Point mutations in a minibinder against a carboxymuconolactone decarboxylase-like protein

The surface covered by this binder was mostly helical, with a patch of nonpolar side chains flanked by glutamates in one place and by lysine and arginines in another. It belonged to a carboxymuconolactone decarboxylase-like domain-containing protein from Actinomycetes. The binder, a 79-residue miniprotein, met it with its second and third helices and the loop between them.

Target sequence: MTSRRPMSATTSEGCQMNGTNDGEATPPPTVSRRDRGIAAYARIFALPEQEVPAAFAELVGPEFAEEALQAAGGAGWWHPALTARDRSIAIITALACQGVADKRLRTHVRLGMRHGLDQDALTALAALLAGYIGYPRASITMETIKDEYAHTDRTEP

Starting binder sequence: NEFLDAARALIDALQPTADWSEELLKLYESYKTAADLYAEDVENGEESFADMYEKVLKRQAVRLIGYYEEYLEWAAENN

Predicted structure:
Amino acid sequence: MTSRRPMSATTSEGCQMNGTNDGEATPPPTVSRRDRGIAAYARIFALPEQEVPAAFAELVGPEFAEEALQAAGGAGWWHPALTARDRSIAIITALACQGVADKRLRTHVRLGMRHGLDQDALTALAALLAGYIGYPRASITMETIKDEYAHTDRTEP
Amino acid sequence: NEFLDAARALIDALQPTADWSEELLKLYESYKTAADLYAEDVENGEESFADMYEKVLKRQAVRLIGYYEEYLEWAAENN
């Protein structure tokens, strides 16, 4: 049994947080671009970093996975001007705009919850998006939010 | 699902204790997390990550069992 700490400790500690404590630790600056990408996908998949290259290659093939790891190691994913919470909002928005409604959206909604987006925040996001992307796509996003919150809420205060 | 049944059996057999090393605890929780994620997908009829989860669980089980056997050797020398 792992004594995982309660998630109450990783709140967004105010509005201006760079580096540590924005939900998950930022990799040290000395790690390679590829290793930063591995760290990003470890968070997305909720898997240990050592499993990520093989797991990702299983999903999309080794060539595409390697390109995606290098891309995720770049400035967009780890730039200190955006918190982990900010990035999740942006990614969920991009998926919603494209009408993505399956495992890819569910994964990023759950990651967003780990980054501090509670149900009220995610509901507000879907409601805001409805005015820009239309209610059909926004309602699919809202359905995914409800499903993910119902699955995970009972295991976290 | 026979794969998840085996994972459940291993998780239930290896009850964490206060004297587990940090490494063993991390492996156990990672294994349980991957099994829980796969179980949710199976419950939802989601198959796109299934092969990935099964391969991850196979590798993690081997590693977890190895660390647990090291723990048992340590515990036998220190009780």

All structures and binding effects described here came from computation and would have to be checked at the bench. Each round made one mutation in the baseline, meaning the best binder up to that point, and compared the variant with it.

Round 1. The mutation p.Lys26Tyr put an aromatic ring on helix 2, in place of a lysine that had no consistent contact with the target. Computed binding went down sharply, and the starting design remained the baseline. The variant could not be placed reliably on the target, and with no lysine contact to lose, the interface offered no explanation.

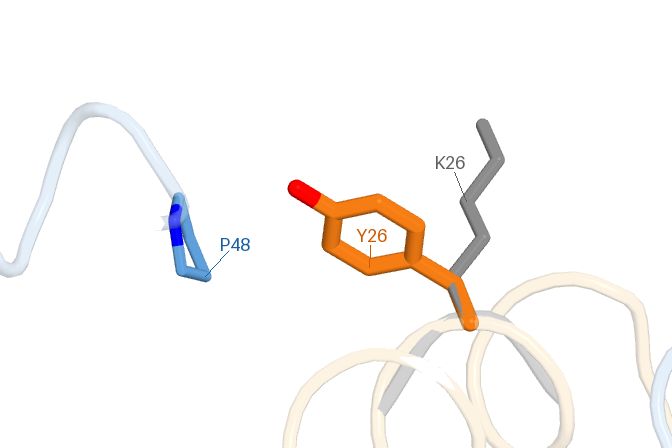
The p.Lys26Tyr variant is overlaid on the baseline pose near target Pro48, with the old side chain in gray, the new one in orange and target residues in blue. Here and below, any dashes link polar atoms that lie close in one sampled model; the discussion ignores those that don't recur across predictions.

Round 2. On helix 3, p.Met52Glu replaced a methionine that lay against target Ala55, Glu58 and Leu59. The calculation strongly disfavored it, and it was dropped. No dependable binding mode emerged. A carboxylate here would probably have given up water to sit against nonpolar side chains, while also being repelled by target Glu58.

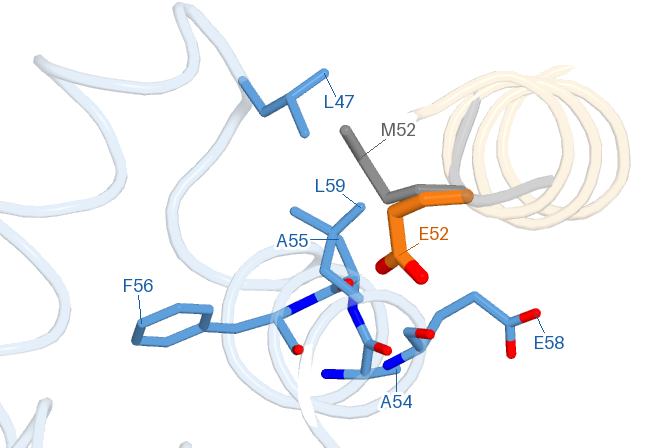
The p.Met52Glu variant is superimposed on the baseline pose beside target Ala55, Glu58 and Leu59.

Round 3. Binder Phe49, on helix 3, rested against target Phe45, Leu59 and Lys103, and p.Phe49Trp enlarged its ring. This variant ranked better and became the baseline. The tryptophan kept those partners and also reached target Thr107. The binder shifted, gaining hydrogen bonds from its Asn44 to target His151 and from its Arg63 to target Gln50, while its Asp41 stopped packing against target Lys103. The indole probably filled the site more fully, although the new pose may have contributed too.

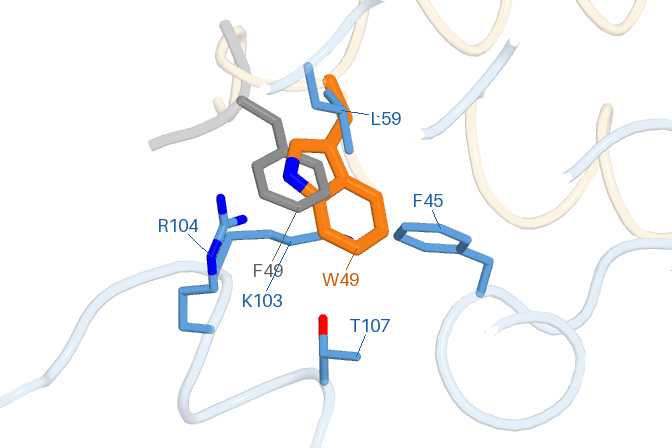
The p.Phe49Trp site is shown with target Phe45, Leu59, Lys103, Arg104 and Thr107.

Round 4. In the loop between helices 2 and 3, p.Glu46Val replaced a glutamate that leaned on target Lys103 and Arg106 and formed a salt bridge with the latter. The mutation was predicted to diminish binding greatly and was not kept. The complex had no trustworthy geometry. A short, branched, nonpolar side chain may have suited neither the loop's conformation nor its charged neighbors on the target.

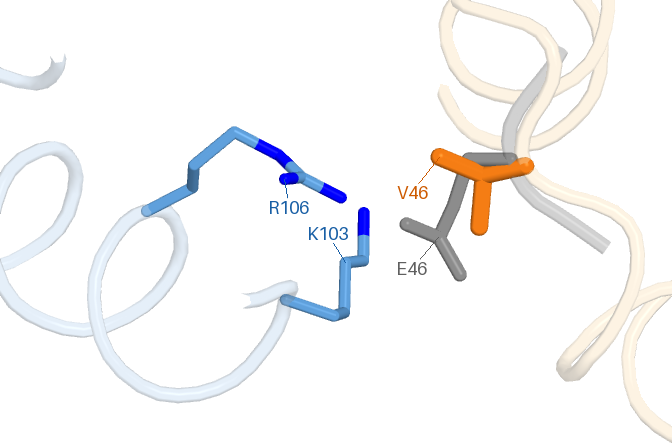
The p.Glu46Val variant is laid over the baseline pose next to target Lys103 and Arg106.

Round 5. The mutation p.Val56Arg altered a helix 3 position in contact with target Leu47 and Glu51. It ranked far worse, so the valine stayed. The calculation found no convincing way to seat the variant. Arginine could in principle have paired with the target glutamate, but a long, charged side chain was probably hard to accommodate where a compact one had met the leucine.

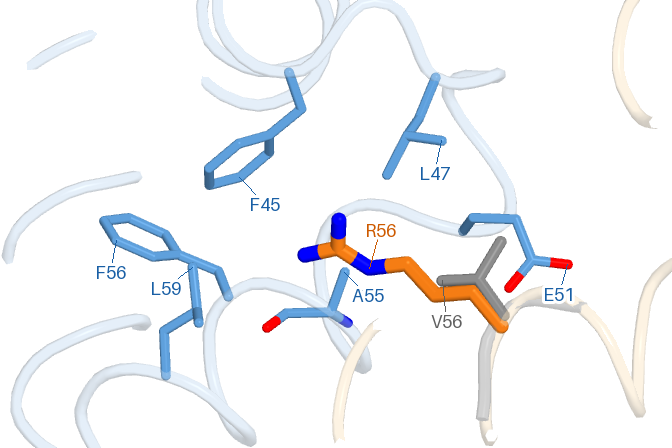
The p.Val56Arg variant is overlaid on the baseline pose among target Phe45, Leu47, Glu51 and Ala55.

Round 6. With p.Glu46Arg, the charge was reversed on the loop residue that touched target Lys103 and paired with target Arg106. Computed binding fell steeply, and the baseline stood. The variant's position on the target was uncertain, but a likely cause was repulsion between the new arginine and those basic target residues.

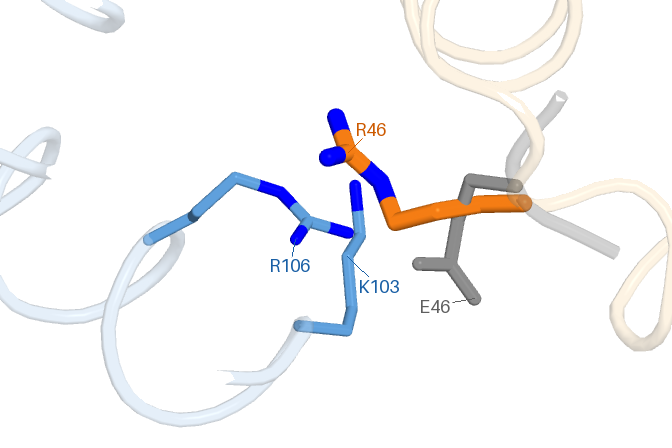
The p.Glu46Arg variant is superimposed on the baseline pose with target Lys103 and Arg106.

Round 7. Binder Ser30, on helix 2, sat against target Pro48, and p.Ser30Lys gave it a long, positively charged side chain. The change was heavily disfavored by the calculation and was set aside. No reliable complex was available to inspect. Possibly the ammonium group found nothing around the proline to compensate for lost hydration.

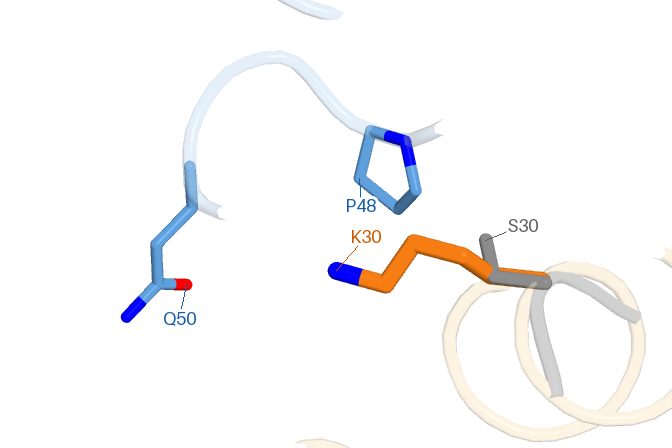
The p.Ser30Lys variant is laid over the baseline pose near target Pro48 and Gln50.

Round 8. At the same serine, still against target Pro48, p.Ser30Phe introduced a phenyl ring. The variant ranked far worse and was not carried forward. The ring did contact the proline, but the binder moved and its Arg63 lost the hydrogen bond to target Gln50. In this baseline, the ring seemed to disturb the pose without finding any additional partner.

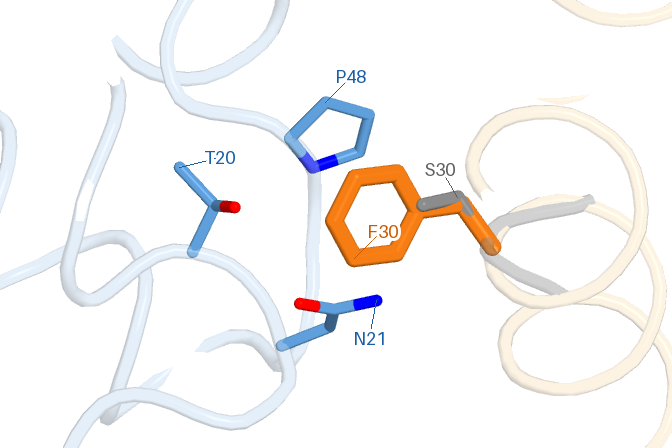
The p.Ser30Phe site is shown with target Thr20, Asn21 and Pro48.

Round 9. Near the end of helix 2, p.Asn44His replaced an asparagine that touched target His151 and hydrogen-bonded to it. Computed binding went down, and the asparagine was retained. The histidine lay against target Arg106 and His151 without that hydrogen bond. Farther away, binder Arg63 traded its bond to target Gln50 for a salt bridge with target Glu51. The bulkier ring may have fitted this edge of the interface less comfortably.

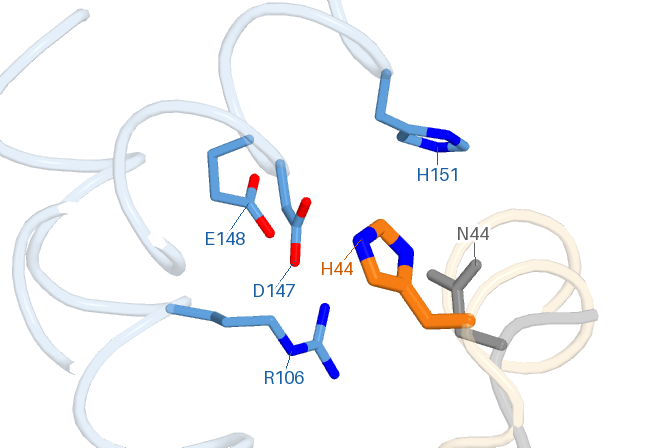
The p.Asn44His site appears with target Arg106, Asp147, Glu148 and His151.

Round 10. Binder Gln60, on helix 3, rested on target Glu51, and p.Gln60Glu turned its amide into a carboxylate. This was predicted to diminish binding, leaving the baseline as it was. The contact persisted but now brought two negative charges together, and binder Arg63 lost its hydrogen bond to target Gln50. Because the side chain's shape had hardly changed, repulsion was the most plausible cause.

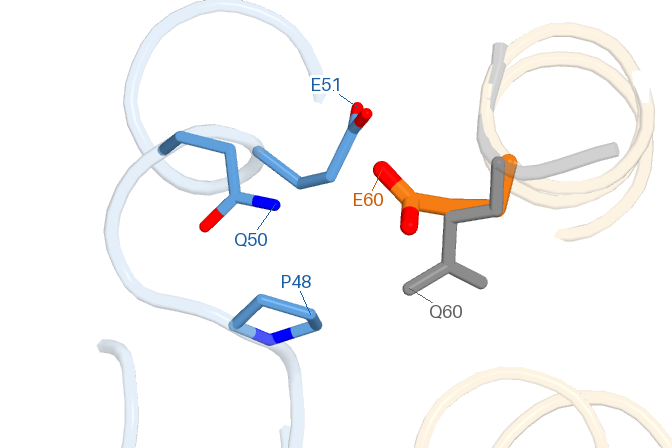
The p.Gln60Glu site is drawn with target Pro48, Gln50 and Glu51.

Round 11. The mutation p.Gln60Met exchanged the same glutamine, next to target Glu51, for a nonpolar residue of similar length. Computed binding went up substantially, and the new baseline carried Met60 along with Trp49. The methionine spanned target Pro48 and Glu51. In addition, binder Val56 reached target Ala55, and binder Arg63 formed a salt bridge with target Glu51. A flexible, nonpolar chain probably suited the proline ring and the glutamate's methylene groups, helping this stretch of helix to settle.

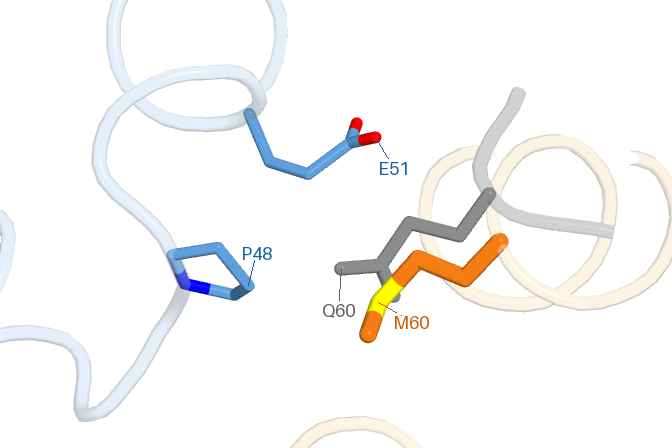
The p.Gln60Met site is drawn with target Pro48 and Glu51.

Round 12. Back on helix 2, p.Asn44Ser shortened the residue that hydrogen-bonded to target His151. The variant ranked about level with the baseline and was not adopted. The serine lacked that bond and only grazed target Arg106. This suggested that the hydrogen bond was worth little, and that the earlier histidine had suffered more from its size than from losing it.

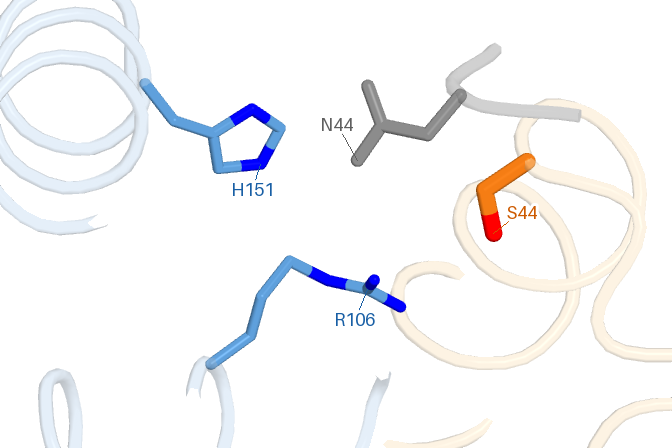
The p.Asn44Ser site appears with target Arg106 and His151.

Round 13. The mutation p.Glu46Gln neutralized the loop glutamate that contacted target Lys103 and Arg106 and made a salt bridge with the arginine. Computed binding was essentially unchanged, so the glutamate stayed. The glutamine kept only the contact with target Lys103, while binder Met52 picked up target Phe45. The salt bridge thus looked dispensable, at least in this baseline, and valine and arginine had probably been penalized for their own shape or charge.

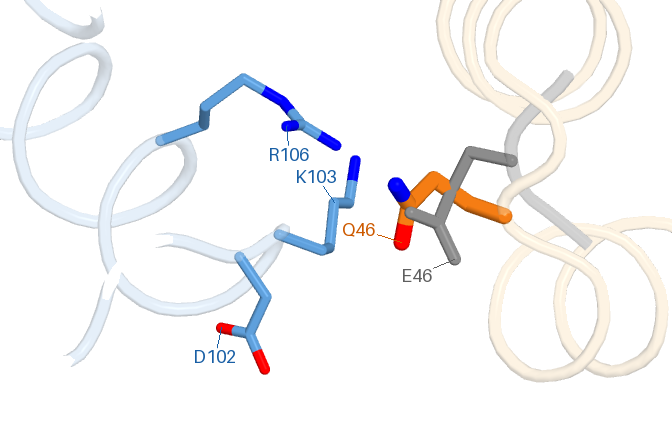
The p.Glu46Gln site is shown with target Asp102, Lys103 and Arg106.

Round 14. Early in helix 3, p.Ser48Glu replaced a serine that merely brushed target Leu59 and Lys103. The calculation had no clear preference, and the baseline was kept. The glutamate made only a glancing contact with target Leu59 and formed no salt bridge with the lysine. The position was probably exposed enough to carry a charge without consequence.

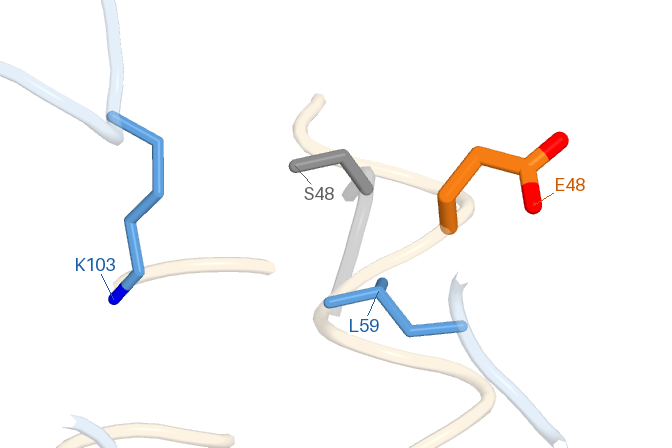
The p.Ser48Glu site is drawn with target Leu59 and Lys103.

Round 15. Binder Trp49 lay against target Phe45, Leu59, Lys103 and Thr107, and p.Trp49Phe restored the starting residue with binder Met60 now present. It ranked worse, so the tryptophan remained. The smaller ring no longer reached target Thr107, and a new hydrogen bond from binder Tyr53 to target Lys103 apparently did not compensate. The indole had now been preferred in two backgrounds, plausibly for its broader surface.

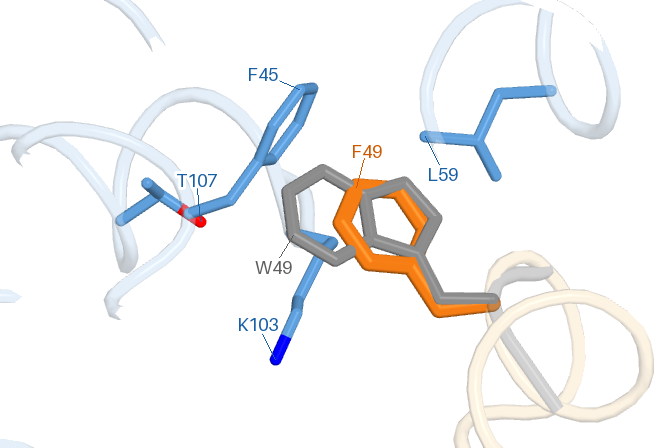
The p.Trp49Phe site is shown with target Phe45, Leu59, Lys103 and Thr107.

Round 16. On helix 2, p.Glu29Asp shortened an acidic residue that had no lasting contact with the target. Computed binding held steady, and the mutation was left out. The aspartate found no partner either, as might be expected of a conservative change outside the interface. Binder Met52 gained a contact with target Phe45 and binder Glu40 lost one with target His151, with no evident net effect.

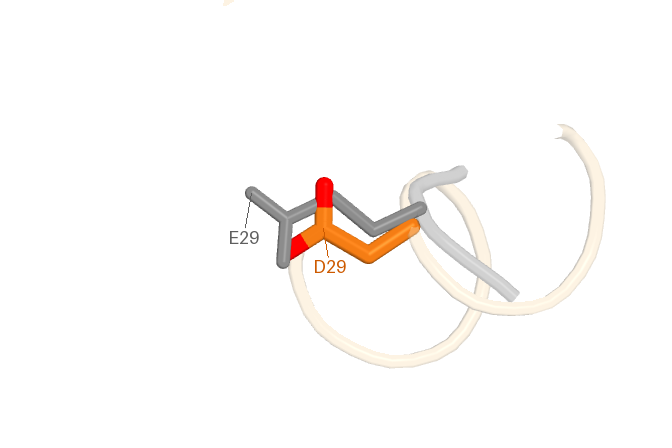
The p.Glu29Asp site is shown with no target residue near enough to draw.

Round 17. The mutation p.Val56Glu placed an acid on helix 3, where the valine nestled against target Leu47, Glu51 and Ala55. It was predicted to diminish binding severely and was discarded. The glutamate still touched target Leu47 and Ala55, but its charge sat close to target Glu51. Taken with the arginine result, this suggested a snug, largely nonpolar site that accepted neither charge.

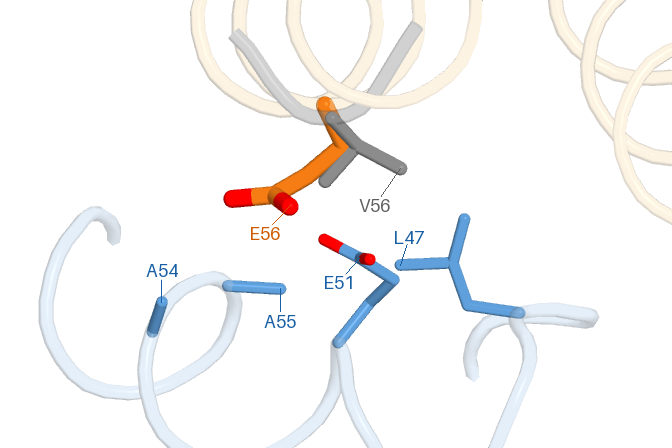
The p.Val56Glu site appears with target Leu47, Glu51, Ala54 and Ala55.

Round 18. With p.Ser30Tyr, a phenol ring replaced the helix 2 serine that touched target Pro48. The mutation was predicted to boost binding and was carried forward. The tyrosine lay along target Ala46, Leu47 and Pro48. Binder Glu23 and Tyr67 both gained contact with target Ser8, and binder Glu40 was no longer close to the like charge of target Glu148. Wider coverage of the target loop probably helped. The contrast with phenylalanine could not be assigned to the hydroxyl alone, because phenylalanine had been tried before binder Met60 was in place against the same proline.

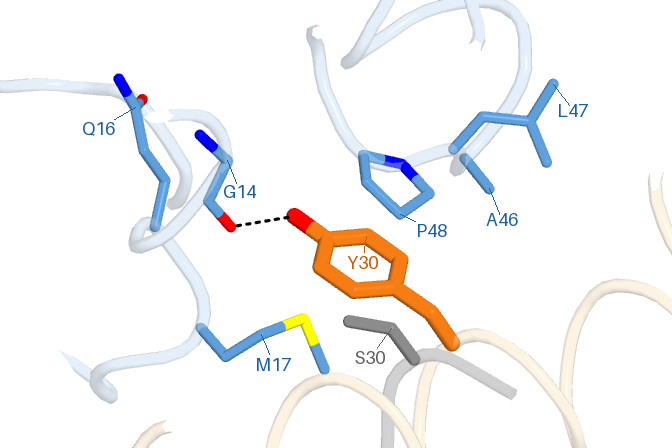
The p.Ser30Tyr site is drawn with target Gln16, Met17, Ala46, Leu47 and Pro48.

The best design of the series was p.Ser30Tyr/p.Phe49Trp/p.Gln60Met. It ranked far better than the starting binder, and its interface was predicted with confidence.

Final binder sequence: NEFLDAARALIDALQPTADWSEELLKLYEYYKTAADLYAEDVENGEESWADMYEKVLKRMAVRLIGYYEEYLEWAAENN

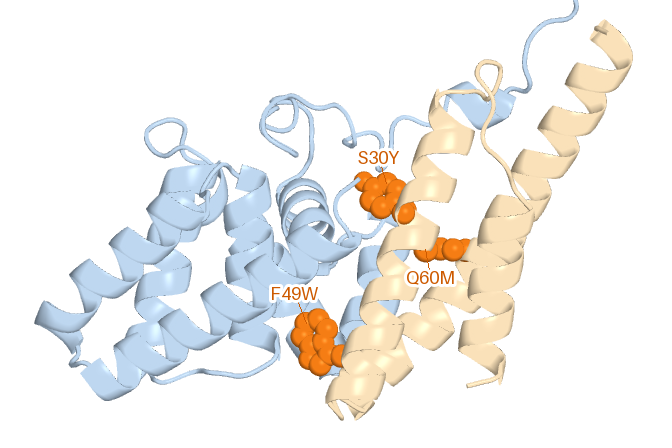
The whole final complex is shown with the target in pale blue, the binder in pale orange and the side chains of p.Ser30Tyr/p.Phe49Trp/p.Gln60Met as orange spheres.

Against this target, the predictions favored a nonpolar stripe along binder helix 3. In the final model, binder Trp49 set a broad ring against target Phe45, Leu59, Lys103 and Arg104. Binder Met52 covered target Ala55 and Glu58, and the compact binder Val56 fitted against target Leu47, Glu51 and Ala55. Binder Met60, which gave the largest computed gain, bridged target Pro48 and Glu51. With that methionine present, tyrosine was favored at binder position 30, lying along the target loop from Ala46 to Pro48.

Complementary charges bordered this core. Binder Lys55 paired with target Glu58, and binder Arg59 and Arg63 with target Glu51, while binder Glu40, Asp41 and Glu46 met target Arg110, Lys103 and Arg106, respectively. Of these, only binder position 46 was varied, and there the calculation favored a long polar side chain, either acidic or neutral. The binder's C-terminal end, notably Trp74, also lay against the target's N-terminal segment, although its contribution was not tested.

The predictions disfavored an acid at binder position 52, 56 or 60, a base at 30, 46 or 56, and valine at 46. Tyrosine at 26, phenylalanine at 30 and histidine at 44 also ranked worse in the baselines where they were tried, whereas aspartate at 29, serine at 44 and glutamate at 48 made little difference. Overall, they favored a binder that covered the target's nonpolar patch with well-fitting, uncharged side chains and kept its charges around the rim.